The target is coproheme decarboxylase from Actinomycetes.

Target sequence: MSDFTVFTVFGRGLSAEHQGGEQLDAVIDELAAAGVVTRGVYDVSGLRAGADIMVWLHGKDAQALQSAVRRIRRTADLAGTEVVWSAMGVHRDAEFNKAHVPGFARGERARDWVTVYPFNRSYDWYLLDDADRSRMLADHGRRGAKFKGVVANTVSAFALGDYEWLLPMEADELTDLVDMMRDLRASEARLHVREEIPFYTGRRIEVDEIAEVLR

Starting minibinder sequence: MTEIEHWASFLFSAAEQGGFNSDPADKAFRDYLRQYFEKLKADLADDPEELEDLEELEEEFEEEFR

The predicted pose of the binder on its target:
């Protein structure tokens, strides 16, 4: 079993003219009935330049997610916007422990804030001695685990784009995400990162707030 | 989410982004688990209630190794 997830970031385009007819609320409900869950719609404006709205979807069928993204971008709510970033990730089922699945796949309540970023290891990382990787990852993992308000949503992104991993982290307090990221900078495993740009961080909103964000 | 589920989720998140095989029979993964718990127990040394909960999770993994 596989759990696919996709993030799509929209920016205000050059035109505000509405080209689509569907209402995003209705599309979200229809997608859910077909197995495509909208975990959240996010106000990401005022953080990374050029980004205003992010939509987070997940489901069991990658093609269904591709279709859902196209349908969402054609809604009246998002008409006139441009996609400025997107990434898909996947969690492959593991039999060992249910807590092994990302928060979105194990039924965790969506939190008020999310930060999502891609992640590529240094070129030599996967070739290091297992003992070195084990030591560095244990320190890294326990540092993250101290932040009890944070829900991890790590997924693999190999072959789905240019990234190896996609790391959506959620919390009800934005500063928990800030504090965790600062603490992780002291982890030796941090030396083995060659890319972790861009970050998109935002507040979970209701669909009817989109118009104000895009004004 | 319980504290036990939280600690387990970060355990697997770090292992996954590190490219580890999350197989209890894999020596590298077992070494990672031992060190993860060792370090986290040290962080929680002054909190006996949390230590007790963490030790429950550790025992769960030790049973998986049998």
């Amino acid at each position: 079993m596989s759990d696919f997830t996709v993030f799509t970031v929209f920016g205000r385009g050059l035109s505000a003219e509405h080209q689509g007819g569907e209402q995003l609320d209705a599309v979200i409900d229809e997608l859910a009935a077909a197995g495509v869950v909208t975990r959240g719609v996010y106000d990401v404006s005022g953080l990374r330049a050029g980004a205003d709205i992010m939509v987070w979807l997940h489901g069991k069928d990658a093609q269904a997610l591709q279709s859902a993204v196209r349908r969402i971008r054609r809604t009246a709510d998002l008409a006139g916007t441009e996609v400025v970033w997107s990434a898909m990730g996947v969690h492959r089922d593991a039999e060992f422990n249910k807590a092994h699945v990302p928060g979105f796949a194990r039924g965790e309540r969506a939190r008020d804030w999310v930060t999502v970023y891609p992640f590529n290891r240094s070129y030599d990382w996967y070739l290091l001695d297992d003992a070195d990787r084990s030591r560095m990852l244990a320190d890294h993992g326990r540092r993250g685990a101290k932040f009890k308000g944070v829900v991890a949503n790590t997924v693999s992104a190999f072959a789905l784009g240019d990234y190896e991993w996609l790391l959506p982290m959620e919390a009800d307090e934005l500063t928990d995400l800030v504090d965790m990221m600062r603490d992780l900078r002291a982890s030796e495993a941090r030396l083995h990162v060659r890319e972790e740009i861009p970050f998109y961080t935002g507040r979970r909103i209701e669909v009817d707030e989109i118009a104000e964000v895009l004004r | 989410m319980t504290e036990i589920e939280h600690w387990a989720s970060f355990l697997f998140s770090a292992a996954e982004q590190g490219g580890f095989n999350s197989d209890p029979a894999d020596k590298a993964f077992r070494d990672y688990l031992r060190q993860y718990f060792e370090k986290l127990k040290a962080d929680l040394a002054d909190d006996p209630e949390e230590l007790e909960d963490l030790e429950e999770l550790e025992e769960e993994f030790e049973e998986e190794f049998r």

All structures and changes in binding described here are computed predictions, not laboratory measurements.

## Trial 1: F10M

The substitution F10M, in the binder's first helix, strengthens predicted binding. Phe10 lies against target residues Gly144, Ala145, Val150, Ala152 and Met180, and methionine keeps all but Met180. Elsewhere, binder Met1 and Glu16 reach target Val151 and Thr154 respectively, while binder Leu40 leaves target Arg142. A flexible nonpolar chain may fit this patch of mostly small residues better than a rigid ring. The variant becomes the parent sequence, the best design so far and the basis for comparison.

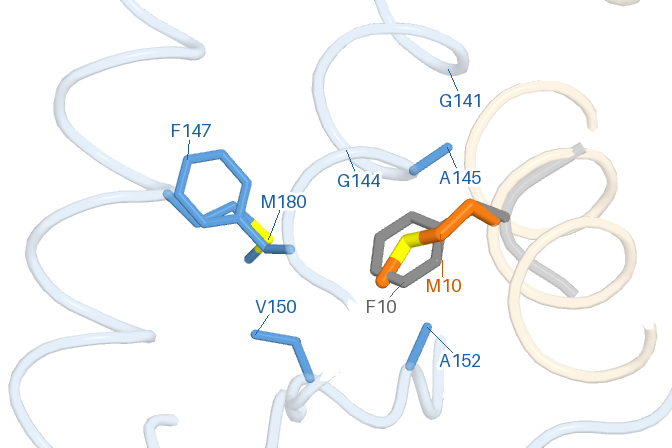
F10M, with the old side chain in gray, the new in orange, and target residues including Gly144, Ala145, Val150, Ala152 and Met180 in blue. Each close-up shows one of several predicted models, with close polar atoms joined by dashes; the text goes by what most predictions agree on, which may be fewer bonds.

## Trial 2: E16A

With E16A, also in the first helix, the design ranks worse than the parent sequence. Glu16 rests against Thr154 and Trp165 of the target, which alanine scarcely reaches. Although binder Leu40 regains target Arg142, a methyl group at position 16 seems to offer this surface too little. Glutamate stays.

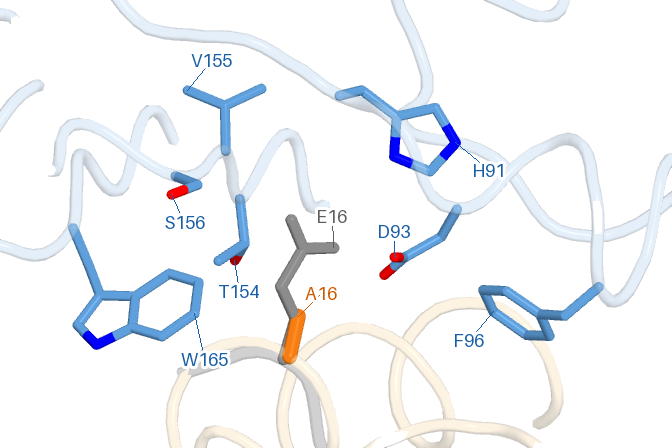
E16A beside target Phe96, Thr154, Ser156 and Trp165.

## Trial 3: Y32R

Y32R, in the second helix, gives a far poorer predicted binder and is discarded. Tyr32 covers Ser134, Leu137 and Ala138 on a target helix. The variant cannot be placed reliably, so its contacts are unknown, but a charged arginine is plausibly a poor replacement for an aromatic ring on this largely nonpolar patch.

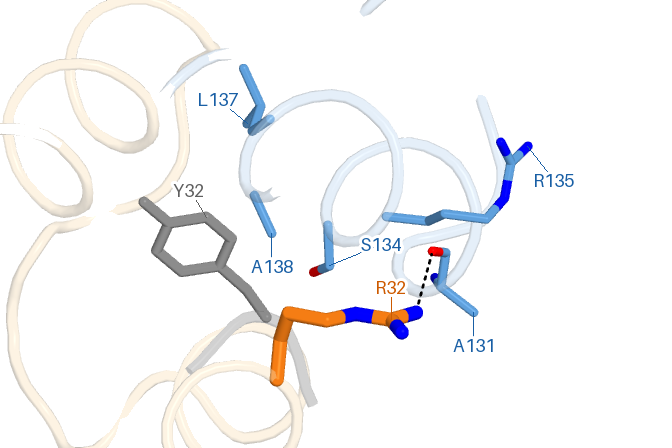
Y32R with target Ser134, Leu137 and Ala138.

## Trial 4: G18L

Predicted binding is much weaker with G18L, at the end of the first helix. The backbone of Gly18 forms hydrogen bonds with target Trp125 and Arg133, whereas the leucine variant yields no dependable binding arrangement. Such a close backbone approach may leave no room for a side chain, or may need a conformation that favors glycine. The parent sequence is unchanged.

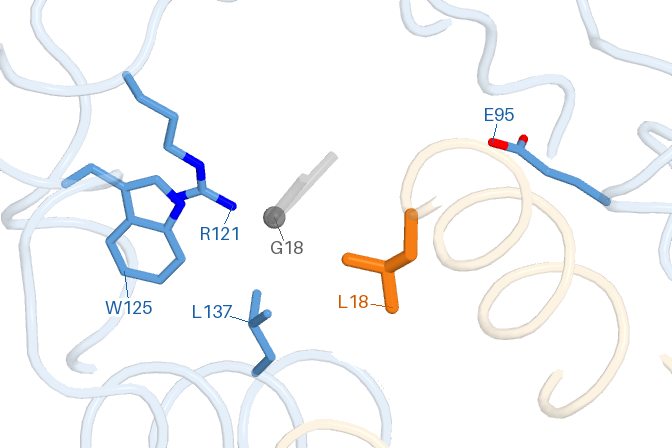
G18L laid onto the earlier design's pose, near target Glu95, Arg121, Trp125 and Leu137.

## Trial 5: G18W, F20Q and L40W

Together, G18W, F20Q and L40W rank far worse, and none is kept. In the parent sequence, Gly18 makes its backbone hydrogen bonds, Phe20 in the following loop lies on target Arg133, Ser134 and Leu137, and Leu40 in the second helix meets target Ala145. The new complex is too uncertain to interpret. Losing glycine could suffice, as G18L suggests, but the three effects cannot be separated.

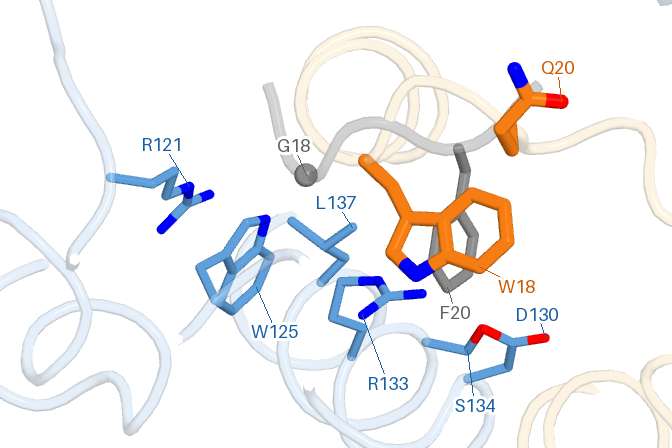
G18W and F20Q among target Trp125, Arg133, Ser134 and Leu137.

## Trial 6: K39L

K39L, in the second helix, makes a better predicted binder and enters the parent sequence. Leucine touches the same target residues as lysine: Ala138, Asp139 and Arg142. Binder Ser22 also gains a hydrogen bond to target His100, and binder Leu40 returns to Arg142. One reading is that leucine preserves the packing of lysine's hydrocarbon stem while removing a positive charge beside the target's arginine.

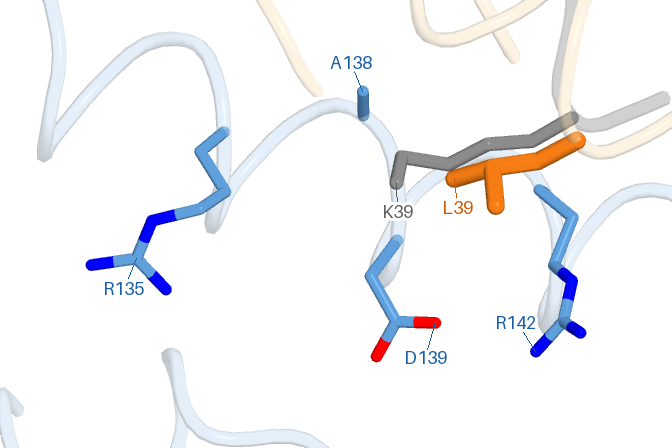
K39L facing target Arg135, Ala138, Asp139 and Arg142.

## Trial 7: E16S

The substitution E16S weakens predicted binding. Like alanine, serine only grazes target Thr154 and Trp165, where glutamate makes steady contact, and a new contact between binder Gln17 and target Phe119 does not compensate. A small polar group appears insufficient here, and Glu16 remains.

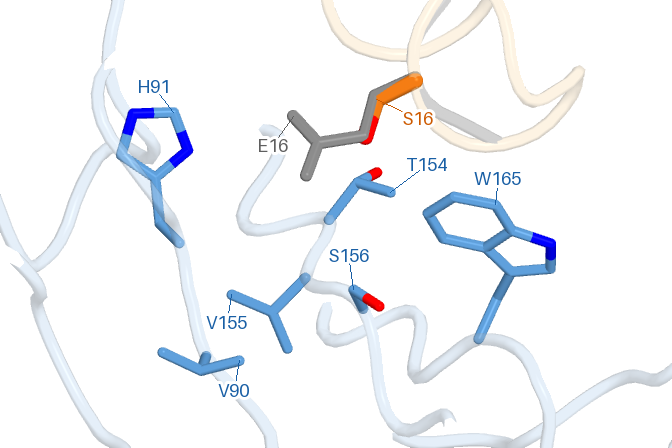
E16S near target Thr154, Val155, Ser156 and Trp165.

## Trial 8: L40M

L40M ranks about the same as the parent sequence. Both side chains sit against target Arg142 and Ala145, although the variant loses the contact of binder Met1 with target Val151 and the hydrogen bond from binder Ser22 to target His100. Either medium-sized nonpolar residue seems adequate, and leucine is retained.

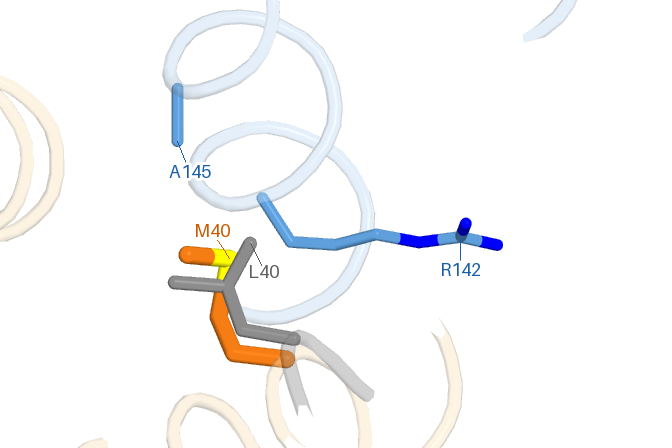
L40M alongside target Arg142 and Ala145.

## Trial 9: F12I, F20D and Y32H

Combining F12I, F20D and Y32H produces a far poorer predicted binder, which is set aside. Phe12, in the first helix, normally contacts target Asn97, Ala99 and His100, while binder Phe20 and Tyr32 share the surface around target Ser134 and Leu137. No trustworthy placement emerges for the variant. Shrinking three aromatic side chains and putting a charge near Leu137 may undermine packing, but no single substitution can be blamed.

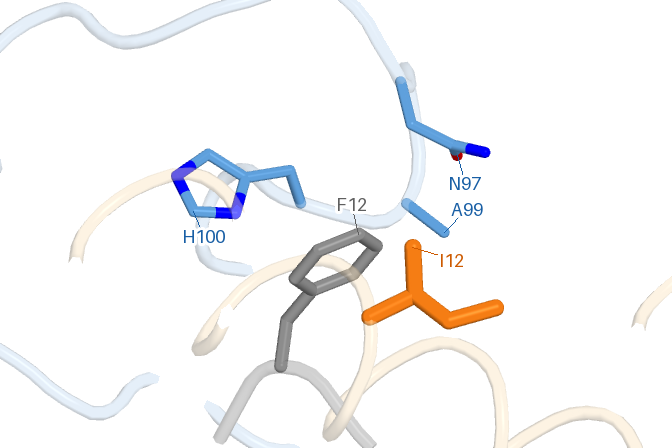
F12I laid onto the earlier design's pose, with target Asn97, Ala99 and His100.

## Trial 10: Y32F

Predicted binding is essentially unchanged by Y32F. Phenylalanine covers target Ser134, Leu137 and Ala138 just as tyrosine does, which suggests that the ring does the work and the hydroxyl adds little. The parent sequence keeps Tyr32.

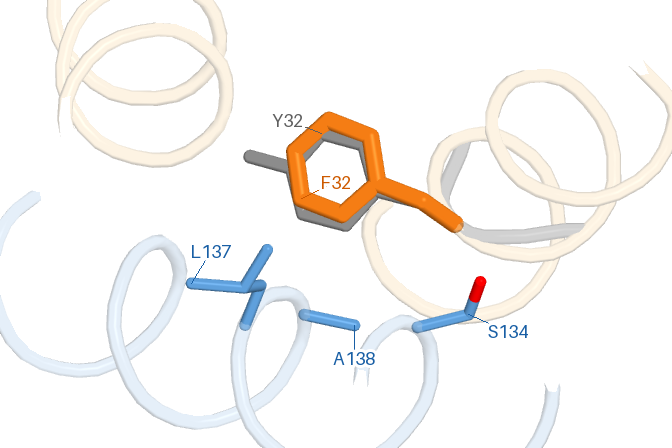
Y32F against target Ser134, Leu137 and Ala138.

## Trial 11: E16D

The E16D variant ranks roughly level with the parent sequence and is not adopted. The shorter acid gives up target Thr154 and Trp165, instead touching target His100 and forming a hydrogen bond with it. Binder Gln17 also meets target Phe119, as it does with E16S. The new partner, His100, may explain why aspartate is tolerated where alanine and serine are not.

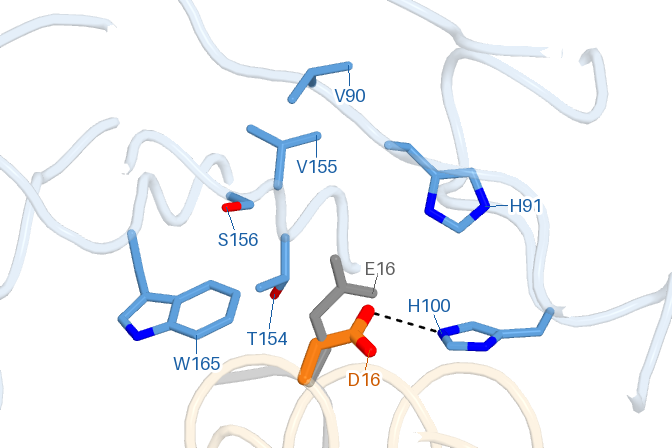
E16D with target His100, Thr154 and Trp165.

## Trial 12: S13D, F20L and L44Y

With S13D, F20L and L44Y, predicted binding is stronger, and all three join the parent sequence. Ser13, in the first helix, forms a hydrogen bond with target Thr154. Aspartate keeps that bond, adds one to the Thr154 backbone and touches target Ala152. Leu20 holds on to target Leu137 but lacks phenylalanine's contacts with Arg133 and Ser134. In the second helix, Tyr44 just brushes target Lys148, where Leu44 has no lasting contact. The bond from binder Ser22 to target His100 disappears.

Because a carboxylate readily accepts hydrogen bonds from both a hydroxyl and a backbone amide, Asp13 is a plausible contributor, but its effect is not isolated from the other two.

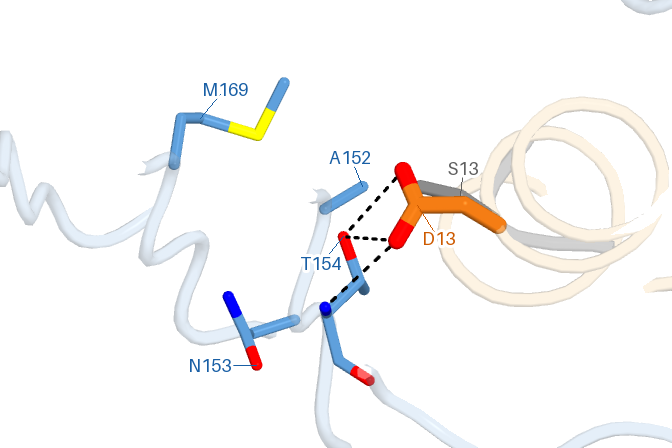
S13D beside target Ala152, Asn153, Thr154 and Met169.

## Trial 13: D43Y

D43Y, in the second helix, leaves the ranking much as it is. Asp43 forms a salt bridge with target Arg142, whereas tyrosine leans on target Lys146, and binder Met10 loses target Val150 and Ala152. The new packing may offset these losses, or the salt bridge may contribute little. Aspartate is kept.

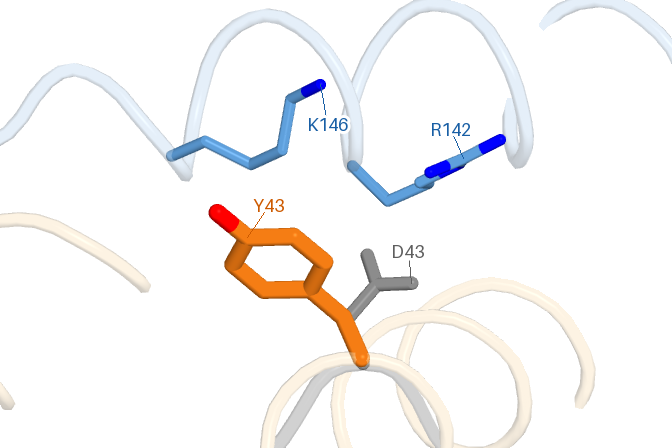
D43Y with target Arg142 and Lys146.

## Trial 14: A28I, D31M and Y32H

The second-helix substitutions A28I, D31M and Y32H rank far worse and are dropped. Ala28 touches target Asp130 and makes a backbone hydrogen bond to Ser134; isoleucine instead lies against target Ala131 and Ser134 without that bond. Met31 loses the faint contact of Asp31 with Ser134, and His32 retains only Ala138 of tyrosine's target partners.

The binder also shifts, bringing its Trp7 onto target Arg142 and Ala145 and its Leu11 onto target Gly141. Its Met1, Met10 and Pro24 part from target Glu108, Val150 and Phe96 respectively. Added bulk at position 28 or the smaller, more polar ring at 32 could be responsible, but the trial does not separate the substitutions.

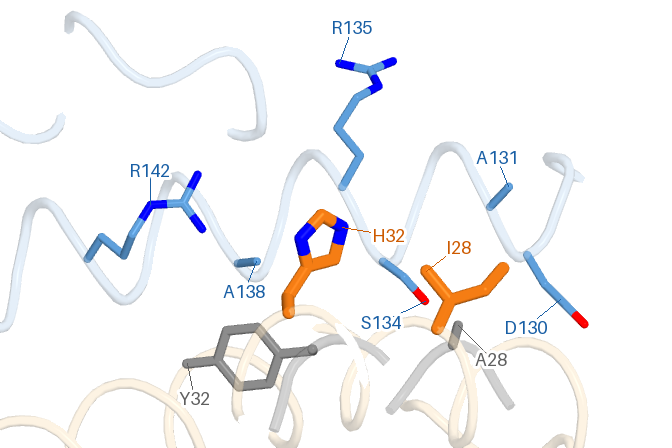
Y32H and A28I, with the old binder laid onto the new pose, near target Asp130, Ala131, Ser134 and Ala138.

## Trial 15: Y32A

Y32A yields a poorer predicted binder, so tyrosine stays. Alanine reaches target Ser134 but not Leu137 or Ala138, and further along the helix, binder Leu40 and Asp43 lose their packing against target Ala145 and Arg142 respectively. The ring may therefore help to seat the whole helix. The penalty is smaller than with arginine, suggesting that leaving this patch bare costs less than placing a large charged group on it.

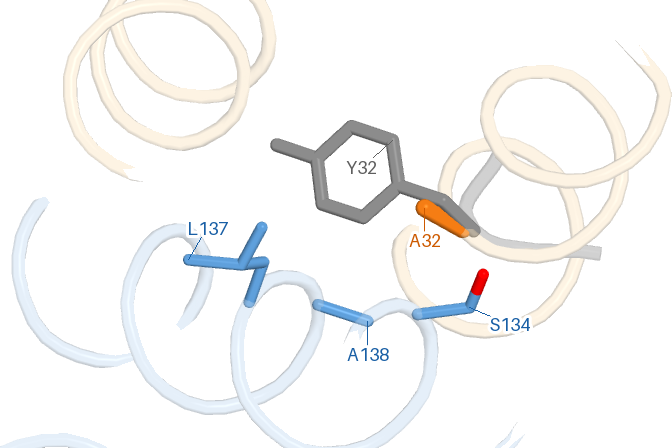
Y32A opposite target Ser134, Leu137 and Ala138.

## The final design and what the target favors

The best design is that of trial 12, which carries F10M, S13D, F20L, K39L and L44Y. It ranks far better than the starting design, and its interface is predicted with confidence.

Final sequence: MTEIEHWASMLFDAAEQGGLNSDPADKAFRDYLRQYFELLKADYADDPEELEDLEELEEEFEEEFR

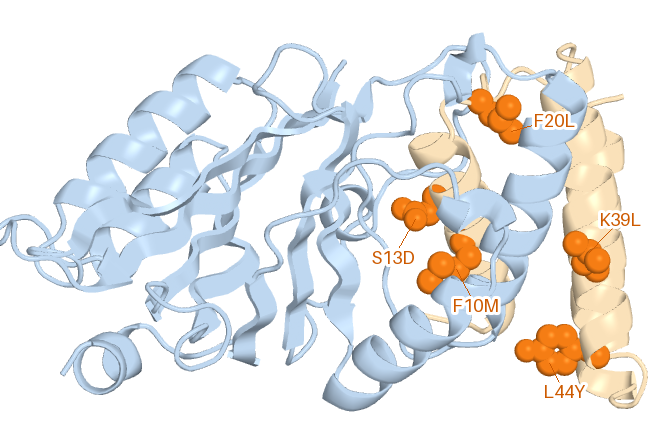
The whole final complex, with the target pale blue, the binder pale orange, and side chains that differ from the start as orange spheres.

In the binder's first helix, the predictions favor methionine over phenylalanine at position 10, facing target Gly144, Ala145, Val150 and Ala152. They favor an acidic residue over alanine or serine at 16, and glycine at 18, where the backbone bonds to target Trp125 and bulk is best avoided. Asp13, bonded to target Thr154, is supported only in combination with Leu20 and Tyr44. Binder His6 bonds to the target backbone, and binder Glu3 and the third helix's Glu50 pair with target Lys148, but these positions remain untested.

Along the target helix from Ser134 to Ala145, the predictions favor largely nonpolar binder side chains: tyrosine or phenylalanine at 32, leucine over lysine at 39, and leucine or methionine at 40. The salt bridge at 43 appears replaceable. At position 32, they weigh against trimming the ring to alanine, and more heavily against exchanging it for arginine.